The target is plastocyanin from Haloarculaceae.

Target sequence: MYDRRALLRTAGAVVAGSAGLAGCGSDGGDGSDGAAPTETEPDAATPAPVTVDMTDGLKFDPATVTVERGTTVVWETVGSVAHSVTAYADAIPEDAEYFASGDFDGESAARSGYPDGSVGPDETFAHTFAVAGEYEYFCVPHESGMKGAVVVE

Starting minibinder sequence: SHLSPKEVIAILEVELRKVVRKMRKQGDTEGIRLVEEIFRKLKEAGGNLDPKIVLEYMDKATNPDANKFLQKVMVFASRRKKELAAQQ

A model of the two together, with the target as the first chain:
Amino acid sequence: MYDRRALLRTAGAVVAGSAGLAGCGSDGGDGSDGAAPTETEPDAATPAPVTVDMTDGLKFDPATVTVERGTTVVWETVGSVAHSVTAYADAIPEDAEYFASGDFDGESAARSGYPDGSVGPDETFAHTFAVAGEYEYFCVPHESGMKGAVVVE
Amino acid sequence: SHLSPKEVIAILEVELRKVVRKMRKQGDTEGIRLVEEIFRKLKEAGGNLDPKIVLEYMDKATNPDANKFLQKVMVFASRRKKELAAQQ
């Protein structure tokens, strides 16, 4: 409920912009009651997010995504089976931030902590990729067949 | 509420029967074998089944209903391991 907001909520205020017609608004007085105020987060400087589905087929879909630096990748469990997102510690760029659902600091912790870090139906995990390179990751309970990659350019 | 290991096993047995019935309608004999085998192991271990064994079964179970049942077993097995370690 509190996960996806800003983008749609700002647009959703259009629906509720009911009363602004009272004319006086054109002077700038009424324009301030919208969500306001704070800048819309930057469209020009921040790449659009990329979604990877985690499926009942026990797969990341797409299995590989190519993104530019600064892109947020969002994993969503779209079926009924829970999954996890866990980077291979030896298969990410040397200076890159480690990532795992459940916010584990390393691969061994993510493996031993499962089912902590499980991403259930309609839940999401997100990570923003700042360092160029290739990142390989897997699902802890489904490792033999559920692997993916993010290529950051 | 707090359930004893015996009570959790009884609840899991009821869930097992439901998932087996569903997979039988789907014709998935492999999924049935996997969930029945893990549940037998769980009972034989008195609820103290090694979570690593449950992960192996989750990795093999391609049927979504079987995998969901195994996730419940995984949660229970992991909790039991933590509880037993805290008593040591």
């Amino acid at each position: 409920m509190y996960d996806r907001r800003a983008l749609l909520r700002t647009a959703g205020a259009v629906v509720a912009g009911s009363a602004g017609l009272a004319g006086c608004g054109s002077d700038g007085g009424d324009g301030s009651d919208g969500a306001a105020p704070t800048e819309t987060e930057p469209d020009a400087a921040t790449p659009a997010p990329v979604t990877v589905d985690m499926t009942d087929g026990l797969k990341f879909d797409p299995a590989t995504v190519t993104v530019e630096r600064g892109t947020t990748v969002v994993w969503e469990t779209v079926g009924s089976v829970a999954h996890s997102v866990t980077a291979y510690a030896d298969a990410i760029p040397e200076d890159a931030e480690y990532f795992a659902s459940g916010d584990f600091d390393g691969e061994s912790a993510a493996r031993s902590g499962y089912p902590d870090g499980s991403v259930g139906p309609d839940e999401t995990f997100a990570h923003t990729f700042a360092v160029a390179g290739e990142y390989e990751y897997f699902c802890v309970p489904h490792e033999s067949g559920m692997k993916g990659a993010v290529v950051v350019e | 509420s707090h359930l004893s290991p015996k009570e959790v096993i009884a609840i899991l047995e009821v869930e097992l029967r439901k998932v087996v019935r569903k997979m039988r309608k789907q014709g998935d004999t492999e999924g049935i074998r996997l969930v029945e085998e893990i549940f037998r192991k769980l009972k034989e271990a008195g609820g103290n089944l090694d979570p690593k064994i449950v992960l192996e079964y989750m990795d093999k179970a391609t049927n979504p209903d079987a995998n969901k049942f195994l996730q419940k077993v995984m949660v229970f097995a992991s909790r039991r391991k933590k509880e037993l370690a805290a008593q040591q």

All structures here are computed, and each stated effect on binding comes from a calculation, not a laboratory measurement.

Problem: Binder Asn67, in helix 4, lies against target Val81 and His142 and hydrogen-bonds to the histidine, while binder Lys68 touches target Ser80 and Val81. What do Asn67Gln and Lys68Arg do together?

Solution: Predicted affinity is about the same, so the starting design remains the incumbent, the best so far. Gln67 keeps the old contacts and reaches target Leu58. Arg68 hydrogen-bonds to Ser80 but leaves Val81. These similar side chains apparently do much the same job.

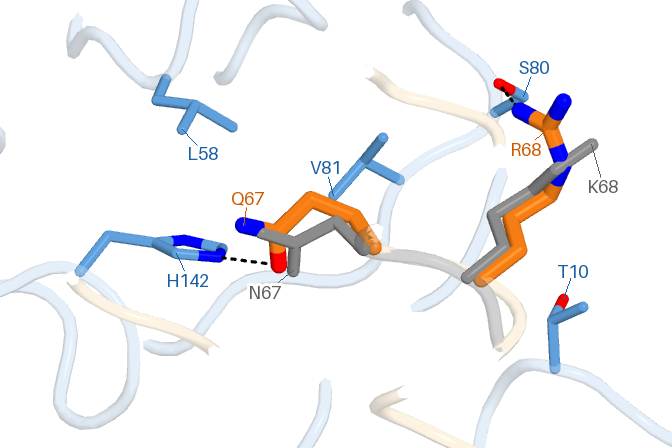
Asn67Gln and Lys68Arg overlaid near target Leu58, Ser80, Val81 and His142, with old side chains gray, new ones orange and target residues blue. Here and below, any dashes link polar atoms that lie close in one sampled model; a bond that most other predictions lack is treated as absent in the text.

Problem: What if Lys68Arg is paired with Phe69Trp, at a neighboring binder position with no lasting target contact?

Solution: The modelled interface improves, and both changes are carried forward. Arg68 hydrogen-bonds to target Ser80 while keeping Val81, and Trp69 makes no stable contact. Binder Leu3 and Val8 also meet the target's N-terminal segment. This step cannot assign credit to either change.

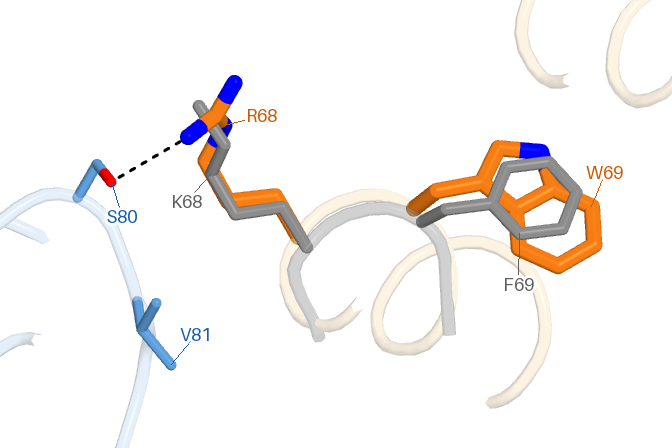
Lys68Arg and Phe69Trp overlaid, with target Ser80 and Val81.

Problem: Binder Leu55, in helix 3, rests on target Tyr114, Val140 and Pro141. How does Leu55Gln fare?

Solution: Predicted affinity decreases sharply. Gln55 has no lasting target contact, and the binder docks differently. A polar amide is probably a poor match for this hydrophobic patch.

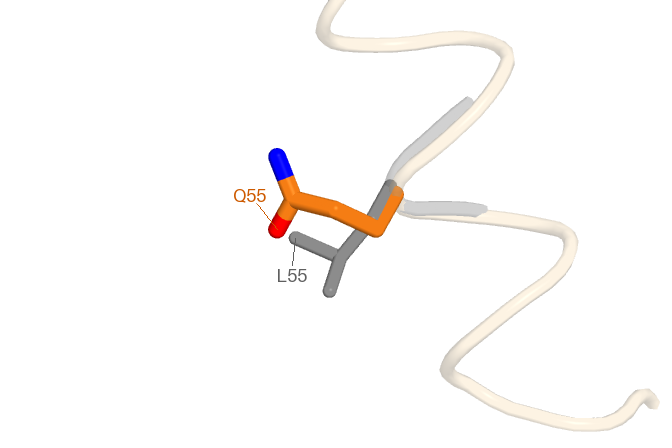
Leu55Gln overlaid, with no target residue near enough to draw.

Problem: What does Asn67His alone do to the binder position facing target Val81 and His142?

Solution: The modelled interface deteriorates greatly. His67 keeps the hydrogen bond and adds target Leu58, but binder Asp59 no longer lies against His142, and binder Leu3 loses contacts. The bulkier ring may disturb the fit nearby.

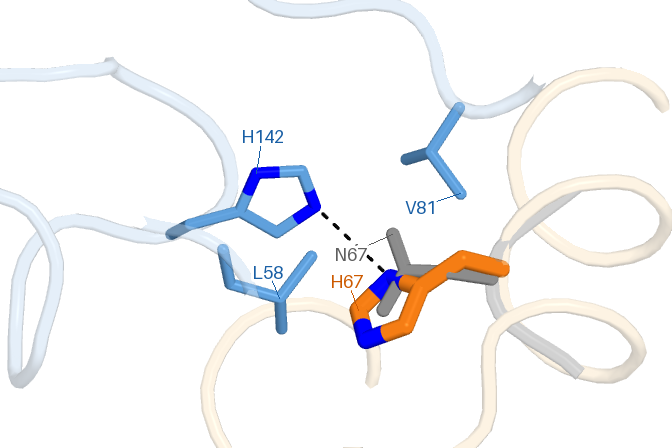
Asn67His with target Leu58, Val81 and His142.

Problem: Binder Val8, in helix 1, touches target Tyr2 and Leu7. What happens when Val8Tyr joins Asn67Leu, which replaces a hydrogen-bond partner of target His142?

Solution: There is a large decrease in predicted affinity. Tyr8 finds no regular partner, and Leu67 touches target Leu58 and Val81 but loses His142. Leucine's side chain cannot hydrogen-bond, which may matter, though either change could be responsible.

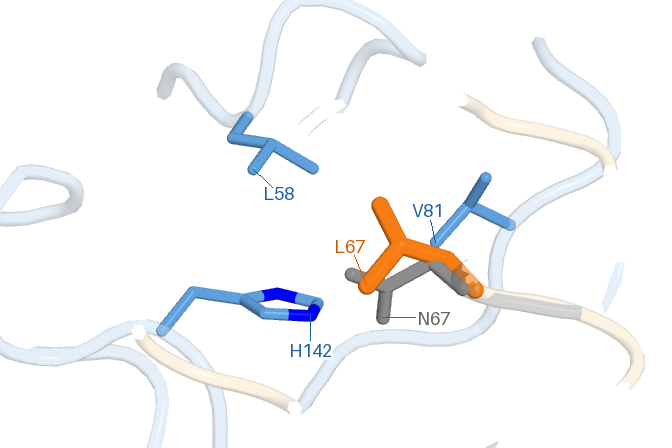
Asn67Leu with target Leu58, Val81 and His142.

Problem: Binder Leu3, in a loop, contacts target Tyr2 and Arg4. Binder Asp59, in helix 3, touches target His142 and hydrogen-bonds to the backbone of Pro141, Glu143 and Ser144, plus the Ser144 side chain. What follows from Leu3Trp with Asp59Leu?

Solution: The modelled interface deteriorates severely. The binder can no longer be placed reliably, so its contacts cannot be read. Removing the aspartate's hydrogen bonds is a plausible cause, but this step does not isolate it.

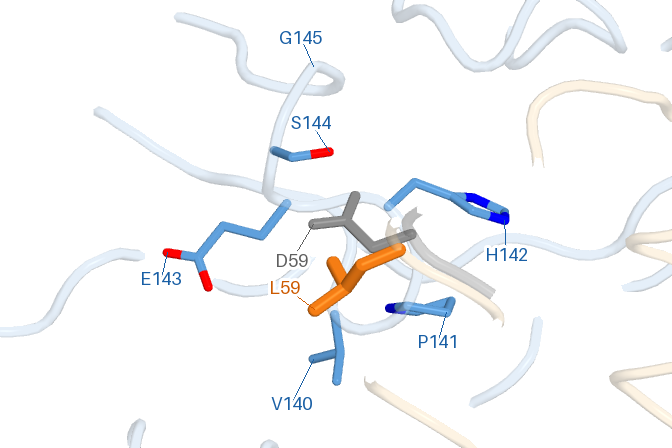
Asp59Leu with the target loop from Val140 to Gly145.

Problem: Binder Thr62, in a loop, leans on target Leu58. How does Thr62Val do alongside Asn67Gln, opposite target Val81 and His142?

Solution: Predicted affinity decreases. Val62 only grazes target Asp56 and Leu58, while Gln67 keeps the His142 hydrogen bond. Glutamine was tolerated in the first step, which casts suspicion on the valine, but the surrounding sequence differs.

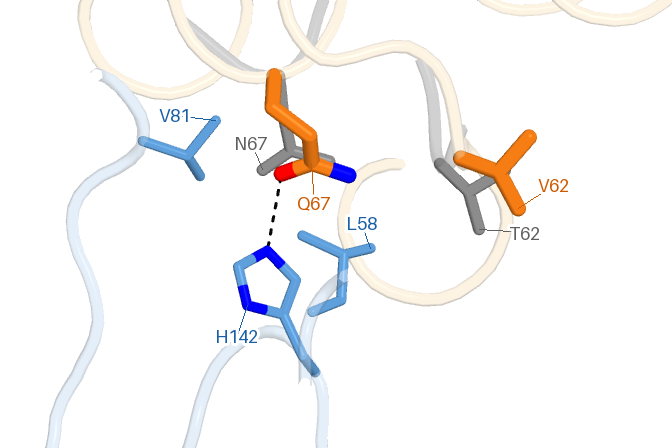
Asn67Gln and Thr62Val with target Leu58, Val81 and His142.

Problem: What about Asn67Glu, which puts a charge where the binder's amide meets target Val81 and His142?

Solution: The modelled interface deteriorates. Glu67 still hydrogen-bonds to His142 and touches target Leu58 and Val81, but no longer nestles against the histidine. A carboxylate may be costly beside these nonpolar residues.

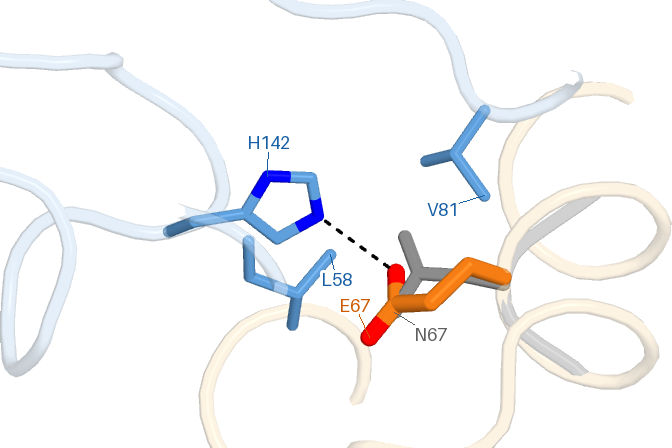
Asn67Glu with target Leu58, Val81 and His142.

Problem: Binder Met58, in helix 3, sits against target Pro141. What is the effect of Met58Lys?

Solution: Predicted affinity decreases steeply. Lys58 holds no consistent contact, and the binder adopts another pose. Lysine is similarly long and flexible, but its charged tip probably suits the proline ring poorly.

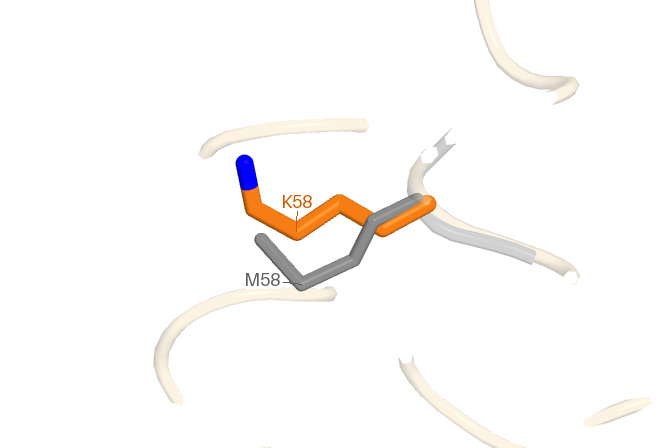
Met58Lys overlaid, with no target residue within drawing range.

Problem: Binder Arg68 hydrogen-bonds to target Ser80 and touches Val81. What does Arg68Gln do?

Solution: The modelled interface is about as good as before, and the incumbent keeps Arg68. Gln68 hydrogen-bonds to the Ser80 backbone, suggesting that positive charge is dispensable here.

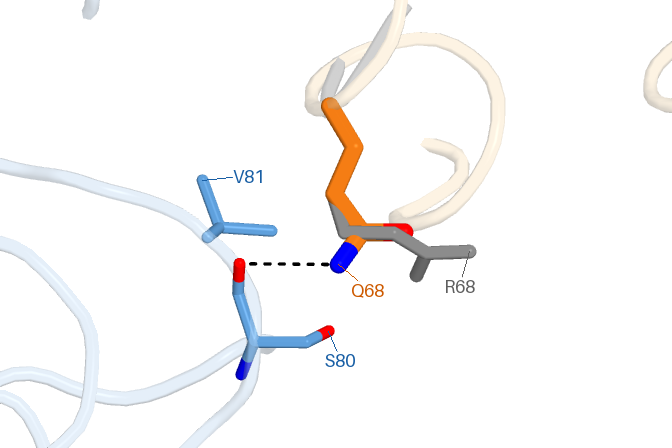
Arg68Gln with target Ser80 and Val81.

Problem: Binder Glu15, in helix 1, just brushes target Leu8. How does the charge reversal Glu15Lys turn out?

Solution: It brings a large decrease in predicted affinity. Lys15 has no lasting target contact, and hydrogen bonds from binder Gln71 to target Ser118 and from binder Glu83 to target Met1 disappear. The local contacts do not explain so large an effect.

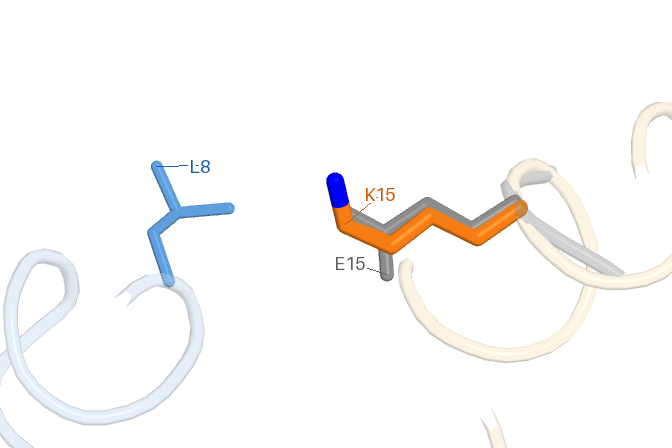
Glu15Lys with target Leu8.

Problem: Binder Asp59 hydrogen-bonds along the target loop from Pro141 to Ser144. What does Asp59Leu do by itself?

Solution: The modelled interface deteriorates greatly. Leu59 lies against Pro141, His142 and Glu143, but its only hydrogen bond runs from its backbone to Ser144. Nonpolar contact apparently cannot replace a carboxylate accepting hydrogen bonds from this loop.

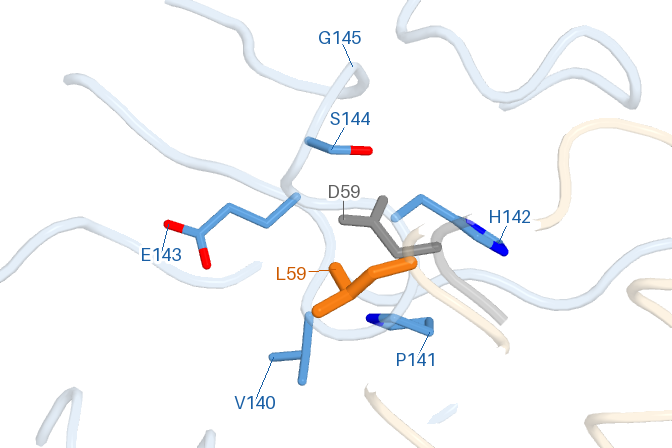
Asp59Leu with target residues Val140 through Gly145.

Problem: Binder Val14, in helix 1, has no regular contact with the target. What comes of Val14Arg?

Solution: Predicted affinity increases, and Arg14 joins the incumbent. It makes no stable target contact either, and some contacts with the target's N-terminal segment vanish. The contacts leave this gain unexplained.

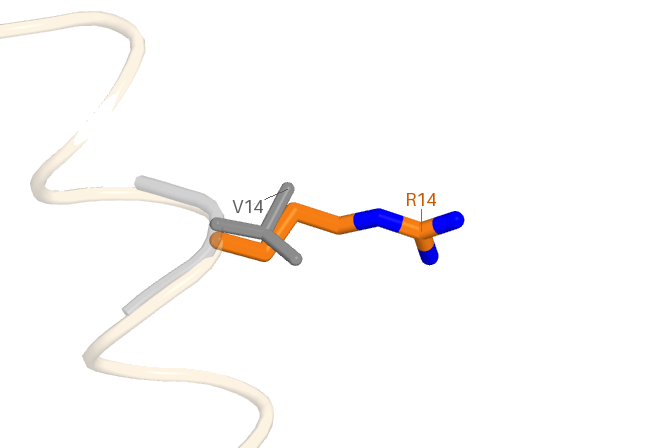
Val14Arg, with no target residue close enough to show.

Problem: How does Asp59Gln affect the binder position that hydrogen-bonds to target Pro141, Glu143 and Ser144?

Solution: Predicted affinity decreases sharply. Gln59 retains only contact with Pro141, including the bond between backbones. Polarity alone seems insufficient: aspartate's short reach, its charge or both probably matter.

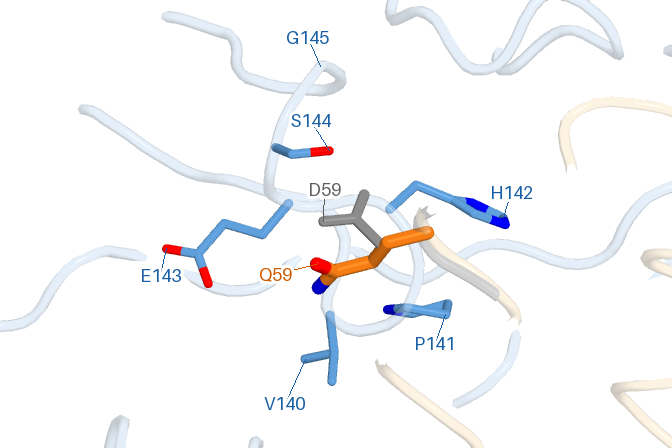
Asp59Gln with the target loop from Val140 to Gly145.

Problem: With Trp69 and Arg14 in place, what does Arg68Lys do at the binder's contact with target Ser80 and Val81?

Solution: Predicted affinity holds about level, and the incumbent stays. Lys68 only skims both residues, so the hydrogen bond to Ser80 seems to add little. This suggests that Trp69 supplied the second step's gain indirectly, though the binder has since acquired Arg14.

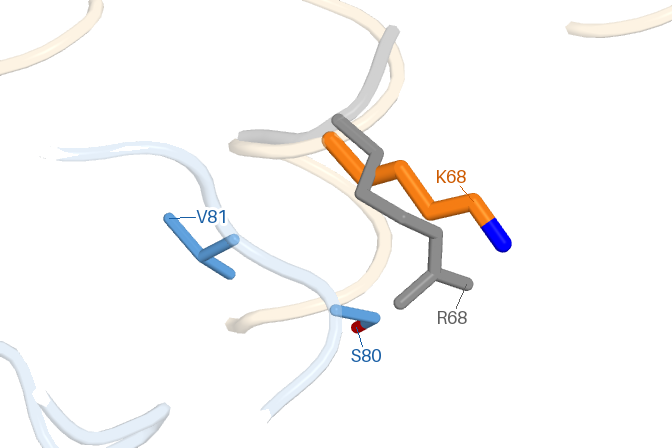
Arg68Lys with target Ser80 and Val81.

Problem: What happens with Leu55Ile, where the binder's leucine covers target Tyr114, Val140 and Pro141?

Solution: The modelled interface rates about the same, so Leu55 is kept. Ile55 touches only Tyr114, which gains binder Met58 as a neighbor and loses binder Gln71. Set beside Leu55Gln, this suggests that hydrophobicity matters more than exact shape.

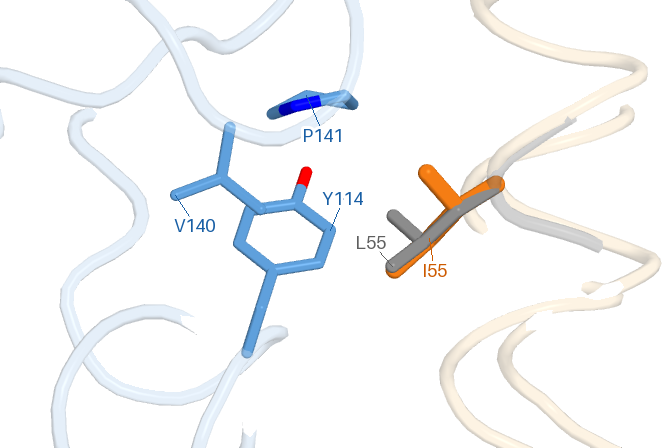
Leu55Ile with target Tyr114, Val140 and Pro141.

Problem: Binder Ala77, in helix 4, makes no sustained target contact. What does Ala77Val do?

Solution: Predicted affinity is essentially unchanged, and the incumbent stands. Val77 also stays clear of the target, so its added bulk probably has little bearing on the interface.

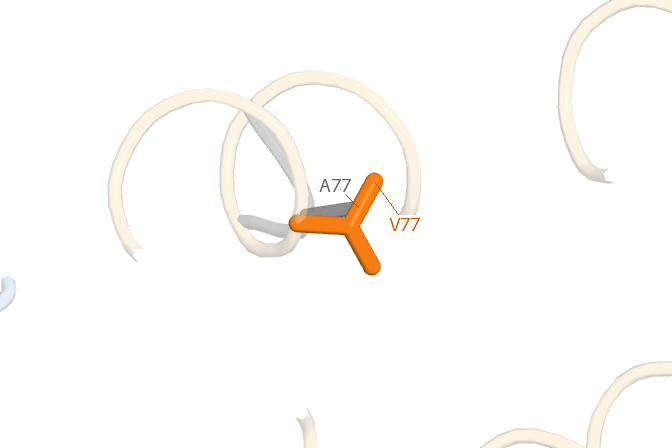
Ala77Val overlaid, with no target residue near enough to draw.

The best design carries Val14Arg, Lys68Arg and Phe69Trp. Its modelled interface is confidently placed and much improved over the start.

Final sequence: SHLSPKEVIAILERELRKVVRKMRKQGDTEGIRLVEEIFRKLKEAGGNLDPKIVLEYMDKATNPDANRWLQKVMVFASRRKKELAAQQ

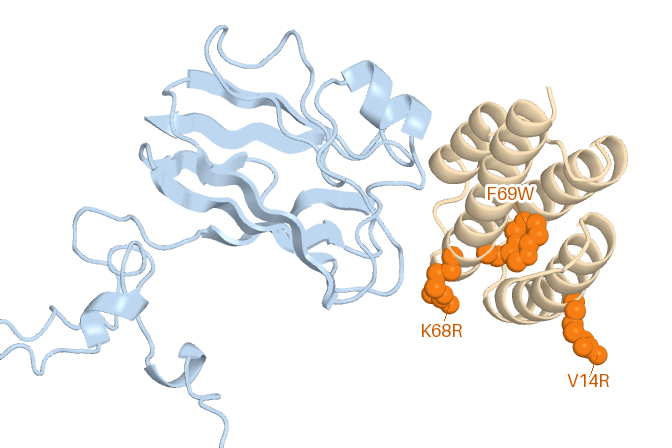
The final complex, with the target pale blue, the binder pale orange and changed side chains as orange spheres.

The predictions favor a binder that grips the target's Val140 to Ser144 loop from helix 3. That calls for aspartate at position 59, leucine or isoleucine at 55, and nonpolar methionine at 58. They disfavor leucine or glutamine at 59, glutamine at 55 and lysine at 58.

In helix 4, they favor a neutral amide at 67 facing target His142, with asparagine the safest choice and histidine and glutamate best avoided. Position 68 accepts arginine, lysine or glutamine. Other binder contacts persist but are never varied: Pro64 with target Asp56, Gln71 and Met74 with Tyr114, Met74, Val75 and Ser78 with Pro115, and Lys82 in a salt bridge with Asp116.

Away from the main site, the predictions favor Arg14, probably Trp69, and glutamate over lysine at 15, for reasons the contacts do not reveal.